# Fitting a helical minibinder to an ABC transporter permease

This site on an ABC transporter permease from Bacillaceae posed a mixed chemical problem. Much of it consisted of loops, where hydrophobic side chains lay among charged residues and exposed backbone. A 92-residue helical minibinder had to cover the greasy parts without stranding polar groups away from water or a partner. All structures and outcomes here were predicted computationally, and none was tested by experiment.

Target sequence: MGIRFLGLTTGPFRVPSKVSGDPVGTNPDIVLVEVMNPTHTDLEAEFFADFGTEPGSPLTHVFPSGVITFPADSLITLAVPVTFVPGQVVRVSMTGDVRRNGTLLEVEVIGIRSSDDMNEPTMFFRHHDLFPTNNITRPTLGGASSNGQWKFISK

Starting binder: SKAEYYRRRIVEELERNVEEAERDPETIVRIFNSFLDELSDEDEQEIVVIIFTDEFERLLRRHPELLSPRMREILEELQYARSIARRRLEHQ

Backbone model:
């Protein structure tokens, strides 16, 4: 148990068995966090993810992104370091220079199919879809999933 | 004011639990989380984060015997949360 941080969250969303509209295909398996800093000041935030696979089982907590600096006038895209499978229920949360009204960092969360980067519409959260939470807990050392680091997505 | 109400309650609850906090530093975490659970308004929660951290720092100065590696981690987490809360309130 740790200090609960204030921030924003997507709330839970389910990974479907295929990308919407495809007759046959693989599921969206990557969750991206797209962060724009439209201000003239470097800003900071930290991102969290957790997910459940089976009802009644404890959530899996992804190791946090750590505090990331978002340079003024920039766009940075991060990937949750998990390859998701159908039926998992995912929650992405954030703290730091993120406000509900979008006056600082502006954030979008989106699910994609990694094979062709196709967006999944049911895994799409614009900034105004995010809502306040006080249920952001940093995993303790040793107890957190070691699924690797959140990856910066280059273009 | 609501801020002064919470300040008094936080001071009282921290002082009441010094002996327990010495035995189990997680007592501080439980107290903090309980105060947050009472509130639904984001701005009020941010104010409580600031007040709690300020009063916890004062508590540690009055009771230096509480300071341990785990208590230092809790302090650092609260100080970080306070810095976030201060930045968020400045930009309203």
């Amino acid at each position: 148990m740790g200090i609960r941080f204030l921030g924003l969250t997507t709330g839970p969303f389910r990974v479907p068995s295929k990308v919407s509209g495809d007759p046959v295909g693989t599921n969206p398996d990557i969750v991206l966090v797209e962060v724009m800093n439209p201000t003239h000041t470097d800003l900071e935030a930290e991102f969290f993810a957790d997910f459940g696979t089976e009802p009644g089982s404890p959530l899996t907590h992804v190791f946090p992104s750590g505090v990331i600096t978002f340079p003024a006038d920039s766009l940075i895209t991060l990937a949750v370091p998990v390859t998701f499978v159908p039926g998992q229920v995912v929650r992405v949360s954030m703290t730091g220079d993120v406000r509900r009204n979008g006056t600082l960092l502006e954030v979008e969360v989106i699910g994609i199919r990694s094979s062709d980067d196709m967006n999944e519409p049911t895994m799409f959260f614009r900034h105004h879809d995010l809502f306040p939470t006080n249920n952001i807990t940093r995993p303790t050392l040793g107890g957190a999933s070691s699924n690797g680091q959140w990856k910066f997505i280059s273009k | 004011s609501k801020a002064e109400y919470y300040r008094r309650r936080i001071v009282e609850e921290l002082e009441r639990n010094v002996e327990e906090a010495e035995r189990d530093p997680e007592t501080i975490v439980r107290i903090f989380n309980s105060f947050l659970d009472e509130l639904s308004d984001e701005d009020e929660q941010e104010i409580v984060v600031i007040i709690f951290t300020d009063e916890f720092e004062r508590l540690l100065r009055r009771h230096p015997e509480l300071l341990s590696p785990r208590m230092r981690e809790i302090l650092e987490e609260l100080q970080y949360a306070r810095s976030i809360a201060r930045r968020r309130l400045e930009h309203q």

In the starting model, binder helices 2, 3 and 4 met the target's N-terminal segment around Ile3, Arg4, Phe5 and Leu6, and helix 4 continued to the target loop spanning Gly96 to Arg99. Each step mutated the parent sequence, meaning the best design up to that point. Below, residues belong to the binder unless identified as the target's.

## 1. V49N and Y80F

Val49 in helix 3 grazed target Leu6, while Tyr80 in helix 4 rested against target Phe5 and Val67. With both mutated, predicted binding was far weaker, and the pair was dropped. The binder could no longer be placed reliably. A polar amide in a hydrophobic spot or the missing hydroxyl could have been responsible, but this step did not separate them.

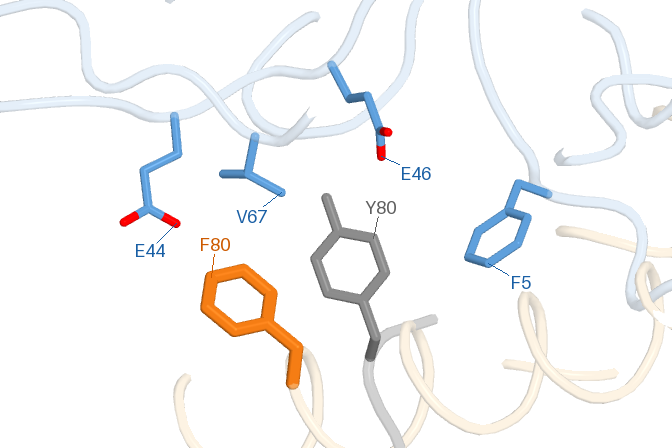
Y80F laid onto the earlier design's pose, with the old side chain gray, the new one orange, and target Phe5, Glu44, Glu46 and Val67 blue. Only one of the repeated predictions is pictured each time, with dashes for its possible hydrogen bonds; the description keeps to bonds found in a majority of the models.

## 2. E26D and E77D

Two glutamates each lost a methylene: Glu26 in helix 2, which brushed target Met1, and Glu77 in helix 4, which lay against target Ile3. Computed binding went up, and both mutations entered the parent sequence. Asp26 made fuller contact with target Met1, and Asp77 touched target Phe5 as well as Ile3. Elsewhere, Leu36 met target Leu6 and Arg88 hydrogen-bonded to the backbone of target Gly96. Shorter side chains may have let the helices settle closer, though neither mutation could be credited alone.

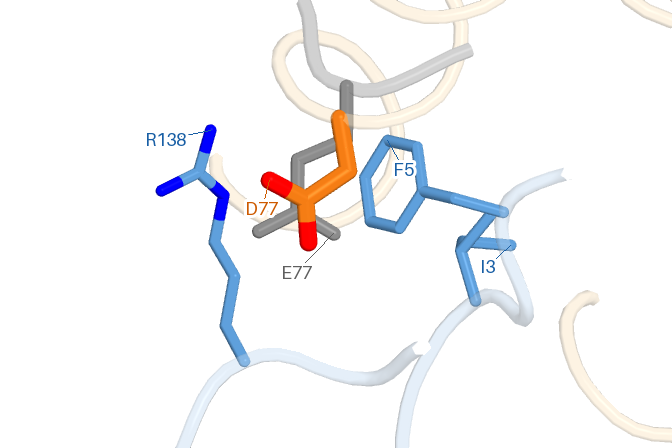
E77D with target Ile3, Phe5 and Arg138.

## 3. R70Q and D77V

In helix 4, Arg70 hydrogen-bonded to the backbone of target Met1, and Asp77 sat against target Ile3 and Phe5. The double mutant was inferior by the score and was discarded. Val77 kept both hydrophobic neighbours, but Gln70 made no lasting contact, and Arg88 no longer leaned on target Gly96. The cost may have come from the lost hydrogen bond, the lost carboxylate, or both.

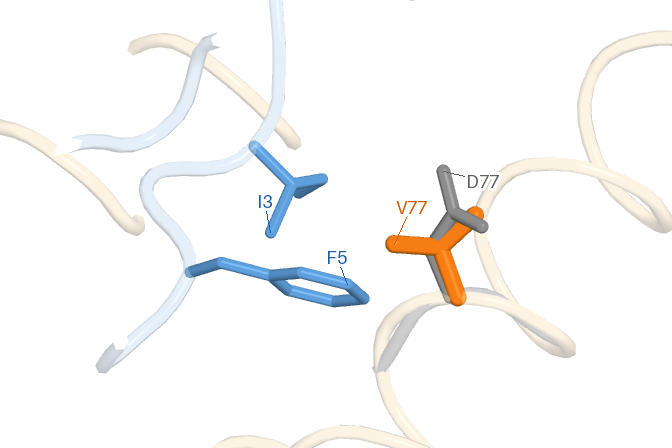
D77V with target Ile3 and Phe5, the old binder laid onto the new pose.

## 4. L36T

Leu36 in helix 2 lay against target Leu6. Threonine left predicted binding essentially unchanged, so leucine stayed. Thr36 only skimmed target Asn134, to which Asp37 gained a hydrogen bond, while a backbone hydrogen bond between Asn33 and target Arg4 disappeared. Gains and losses may have roughly cancelled.

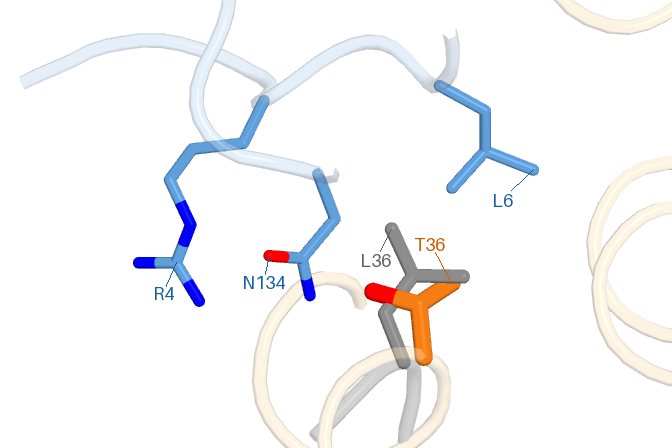
L36T with target Arg4, Leu6 and Asn134.

## 5. F32Y

Phe32 in helix 2 pressed its ring against target Ile3. Adding a hydroxyl improved predicted binding, and Tyr32 was carried forward. The ring kept its contact, and the residue now hydrogen-bonded to the backbone of target Arg4, as Asn33 had done before. Val49 also closed onto target Leu6. Although a few polar contacts were lost elsewhere, tyrosine probably suited this stretch by serving both a hydrophobic side chain and the exposed backbone beside it.

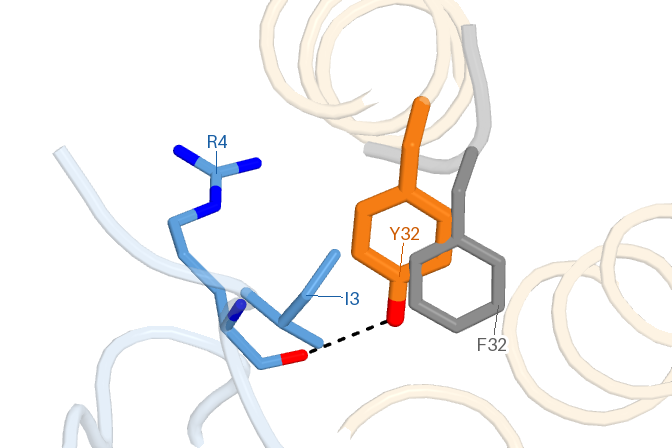
F32Y with target Ile3 and Arg4.

## 6. Q45A

Gln45 in helix 3 ran alongside target Leu6. Trimming it to alanine was predicted to be harmful, and glutamine was retained. Ala45 still reached that leucine, though a methyl group presumably covered less of it. A salt bridge that Asp77 made with target Arg138 in the parent sequence also vanished, suggesting a shift across the interface.

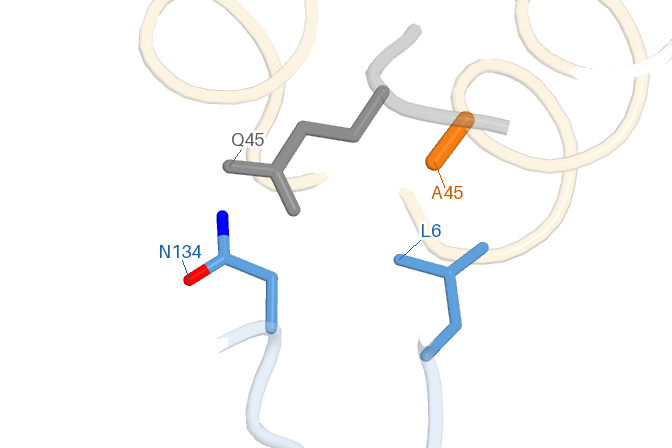
Q45A with target Leu6 and Asn134.

## 7. Q45A and H91F

The same truncation beside target Leu6 was paired with a mutation of His91, which touched target Leu104 from the end of helix 4. Predicted binding was reduced, and neither change was kept. Phe91 spread across target Thr41, Leu43 and Leu104, but Asp77 again lost target Arg138. The added hydrophobic contact apparently could not make up for Q45A.

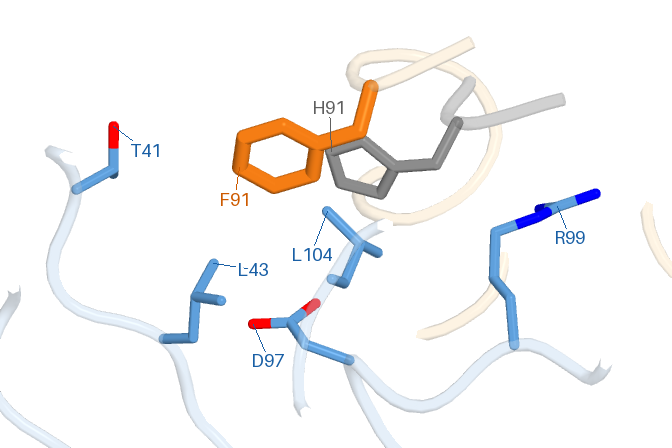
H91F with target Thr41, Leu43, Asp97, Arg99 and Leu104.

## 8. N33Y

Asn33 in helix 2 sat directly against target Arg4. With tyrosine there, computed binding fell sharply, and the mutation was rejected. No dependable pose emerged, so the cause was uncertain, but a large ring probably lacked room so near the target's backbone.

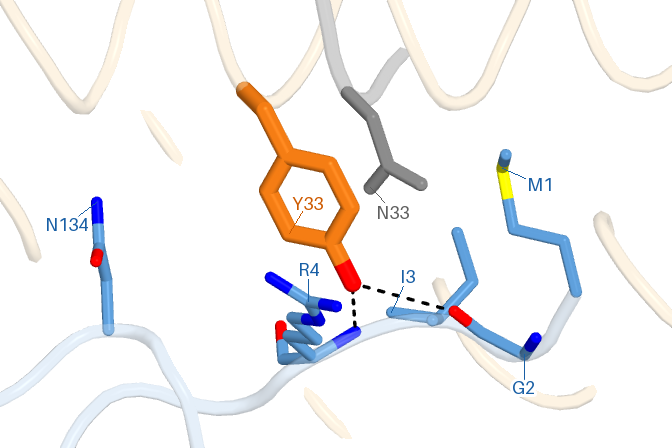
N33Y with target Met1, Gly2, Ile3, Arg4 and Asn134.

## 9. E42L and Q92E

Glu42 in helix 3 just reached target Pro132, and the terminal Gln92 lay against target Arg99. Together the mutations were predicted to be harmless, but they offered no gain and were not adopted. Leu42 settled onto the proline, whereas Glu92 made only glancing contact with the arginine despite their opposite charges. Val49 also lost target Leu6, so better packing in one place may have been offset in others.

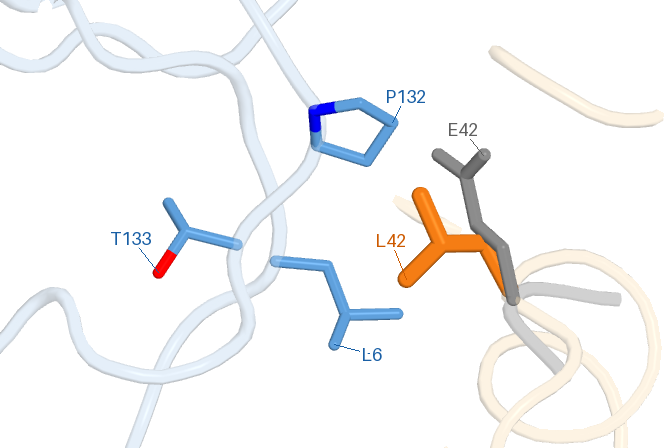
E42L with target Leu6, Pro132 and Thr133.

## 10. D77E

Asp77 contacted target Ile3 and Phe5 and formed a salt bridge with target Arg138. Restoring the original glutamate made predicted binding weaker, so aspartate remained. Glu77 still touched target Ile3 and hydrogen-bonded to its backbone, but lost the other two partners. Since the charge was the same, reach was the likely explanation: the shorter side chain seemed to position its carboxylate better.

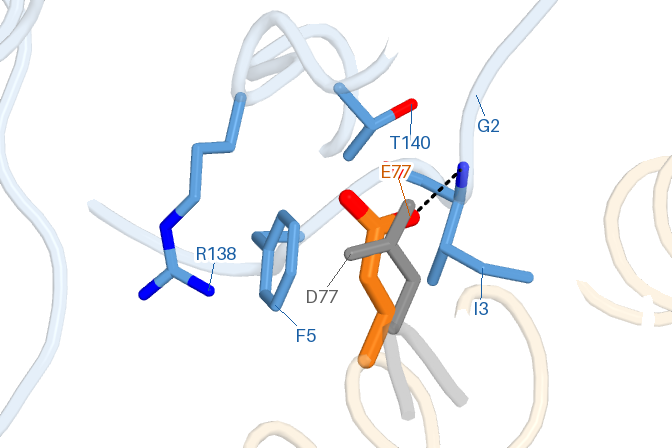
D77E with target Gly2, Ile3, Phe5, Arg138 and Thr140.

## 11. Y80F

Tyr80 by now lay against target Phe5, Val67 and Arg138 and hydrogen-bonded to target Glu46 and Thr95. Removing its hydroxyl left computed binding about level, and the parent sequence stood. Phe80 nestled against target Phe5, Val67 and Thr95. The ring seemed to do most of the work, perhaps because the hydrogen bonds only repaid the cost of shedding water. This pointed to V49N as the likelier culprit in step 1, albeit in a different background.

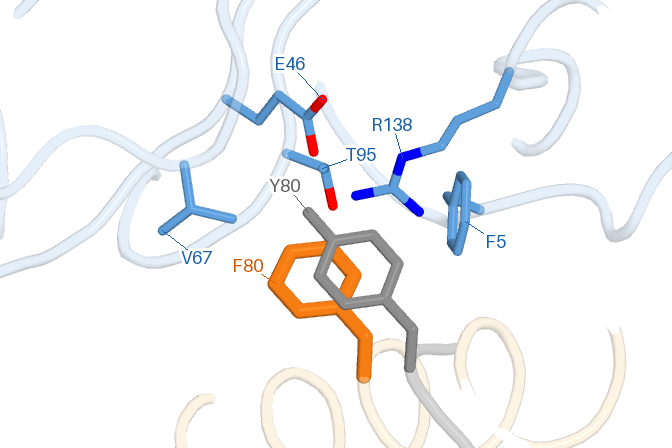
Y80F with target Phe5, Glu46, Val67, Thr95 and Arg138.

## 12. R88H

Arg88 in helix 4 hydrogen-bonded to the backbone of target Val98 and shared a backbone hydrogen bond with target Arg99. The histidine variant was superior by the score and became the parent sequence. His88 kept the bond to target Arg99, rested against that residue, and hydrogen-bonded to the backbone of target Gly96. Ile74 also gained contact with target Ile3. Earlier models had put the two arginines close together, so relief of charge repulsion was a plausible reason.

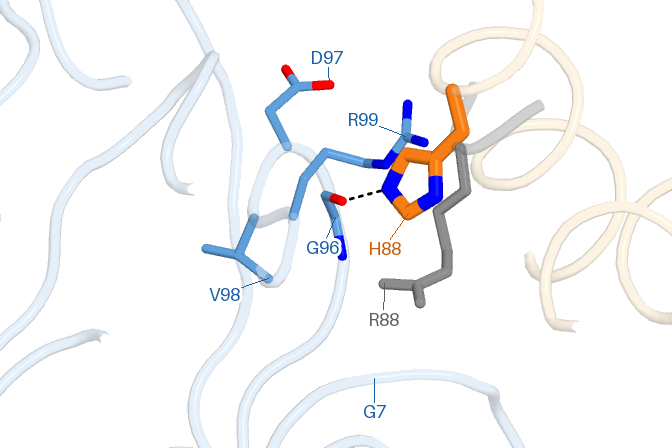
R88H with target Gly7, Gly96, Asp97, Val98 and Arg99.

## 13. D26E

Asp26 had only marginal contact with target Met1. Predicted binding was effectively unchanged on returning to glutamate, and aspartate was kept. Glu26 was equally peripheral. Asn33 gained hydrogen bonds to the target backbone, while Val29 and Arg70 lost their hold on target Met1. Taken with step 10, this suggested that E77D had supplied the gain in step 2.

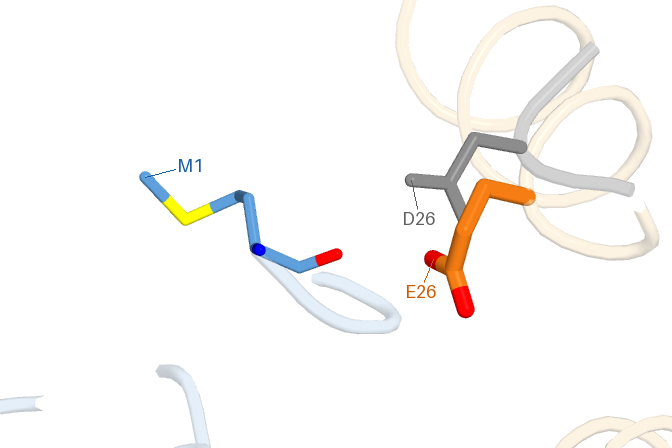
D26E with target Met1.

## 14. A81R

Ala81 in helix 4 faced target Phe5 at close range. Arginine was predicted to be severely harmful and was not carried forward. The complex had no trustworthy arrangement to inspect. Most likely, a long, charged side chain could not fit where a methyl group had met the aromatic ring.

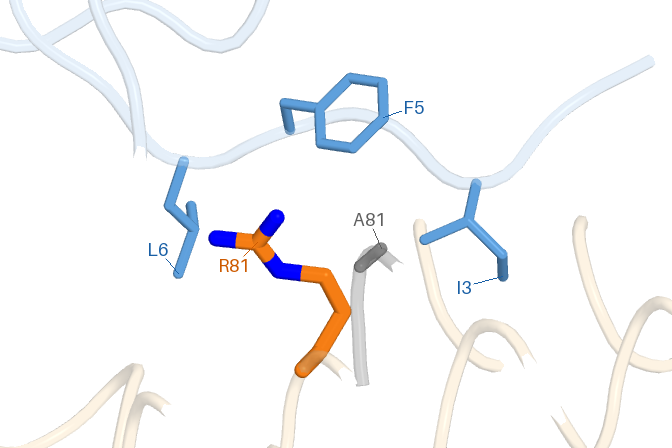
A81R with target Ile3, Phe5 and Leu6.

## 15. H88E

His88 engaged the backbone of target Gly96 and lay against target Arg99. Glutamate was comparable by the score, leaving histidine in place. Glu88 kept the backbone hydrogen bond with target Arg99 and formed a salt bridge to it, while Asp43 lost its own bridge to that arginine. That two such different residues served equally supported the idea that removing the positive charge was what had mattered.

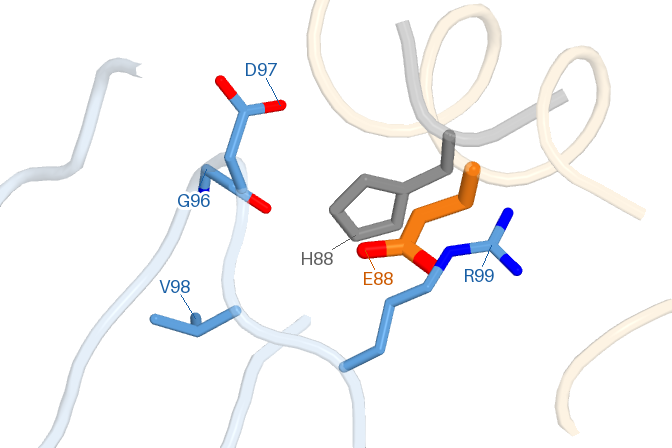
H88E with target Gly96, Asp97, Val98 and Arg99.

## 16. R87Y

Arg87 in helix 4 lay along target Asp97 and paired with its charge. Computed binding went down with tyrosine, so arginine stayed. Tyr87 touched target Asp97 and Leu104 but could not form the salt bridge, which was probably worth more than the extra packing.

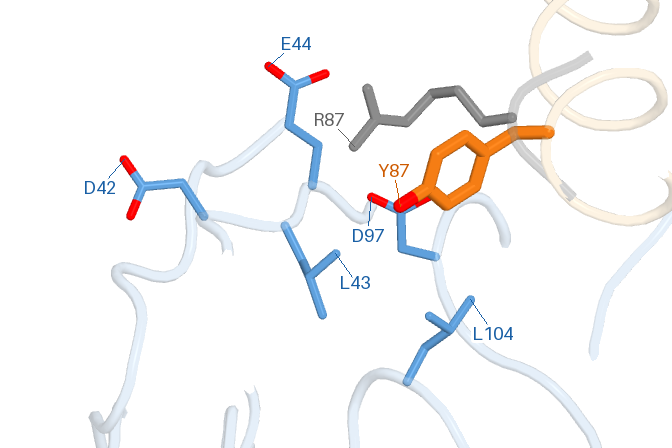
R87Y with target Asp42, Leu43, Glu44, Asp97 and Leu104.

## 17. E46N and E76K

The binder's Glu46 in helix 3 skirted target Leu6, and Glu76 in helix 4 had no persistent partner on the target. Predicted binding hardly moved, and the mutations were set aside. Asn46 remained marginal and Lys76 unengaged, although Asn33 gained a hydrogen bond to target Arg4. Both positions seemed too peripheral for their charge to matter much.

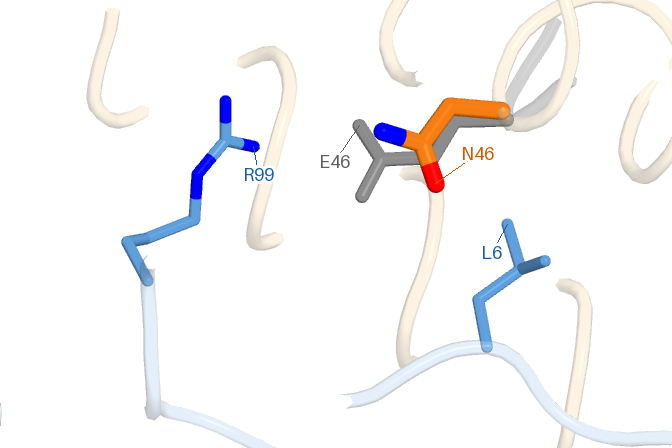
E46N with target Leu6 and Arg99.

## The final design and what the target favored

The best design came from step 12 and carried E26D, F32Y, E77D and R88H. Its predicted binding was far stronger than that of the starting binder, and its interface was modelled with confidence.

Final binder: SKAEYYRRRIVEELERNVEEAERDPDTIVRIYNSFLDELSDEDEQEIVVIIFTDEFERLLRRHPELLSPRMREILEDLQYARSIARRHLEHQ

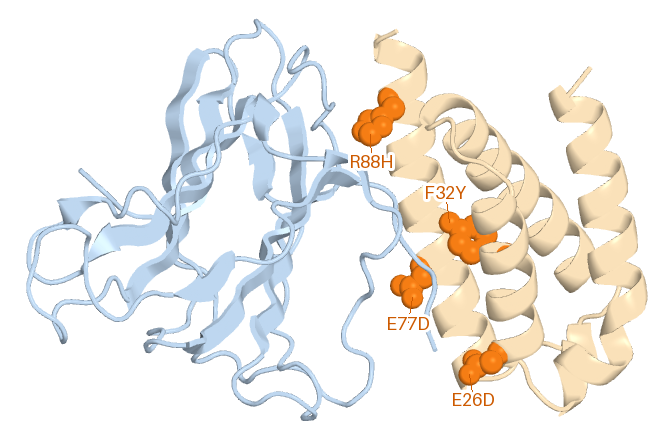
The whole final complex, with the target pale blue, the binder pale orange, and side chains that differ from the start as orange spheres.

The predictions favored close nonpolar contact around the target's N-terminal segment. Val29, Tyr32, Ile74 and Leu78 surrounded target Ile3; Tyr80 and Ala81 met target Phe5; and Leu36, Gln45 and Val49 covered target Leu6. Either tyrosine or phenylalanine served at position 80, while position 45 did better with glutamine than alanine.

Among polar groups, they favored tyrosine at 32 to reach the backbone of target Arg4, a short acid at 77 near target Arg138, and arginine at 87 opposite target Asp97. At 88, beside target Arg99, histidine or glutamate was preferable to arginine. Positions 26, 36, 42, 46, 76 and 92 tolerated the changes tried. Above all, the predictions argued against bulky residues at 33 and 81 and, less directly, against a polar residue at 49.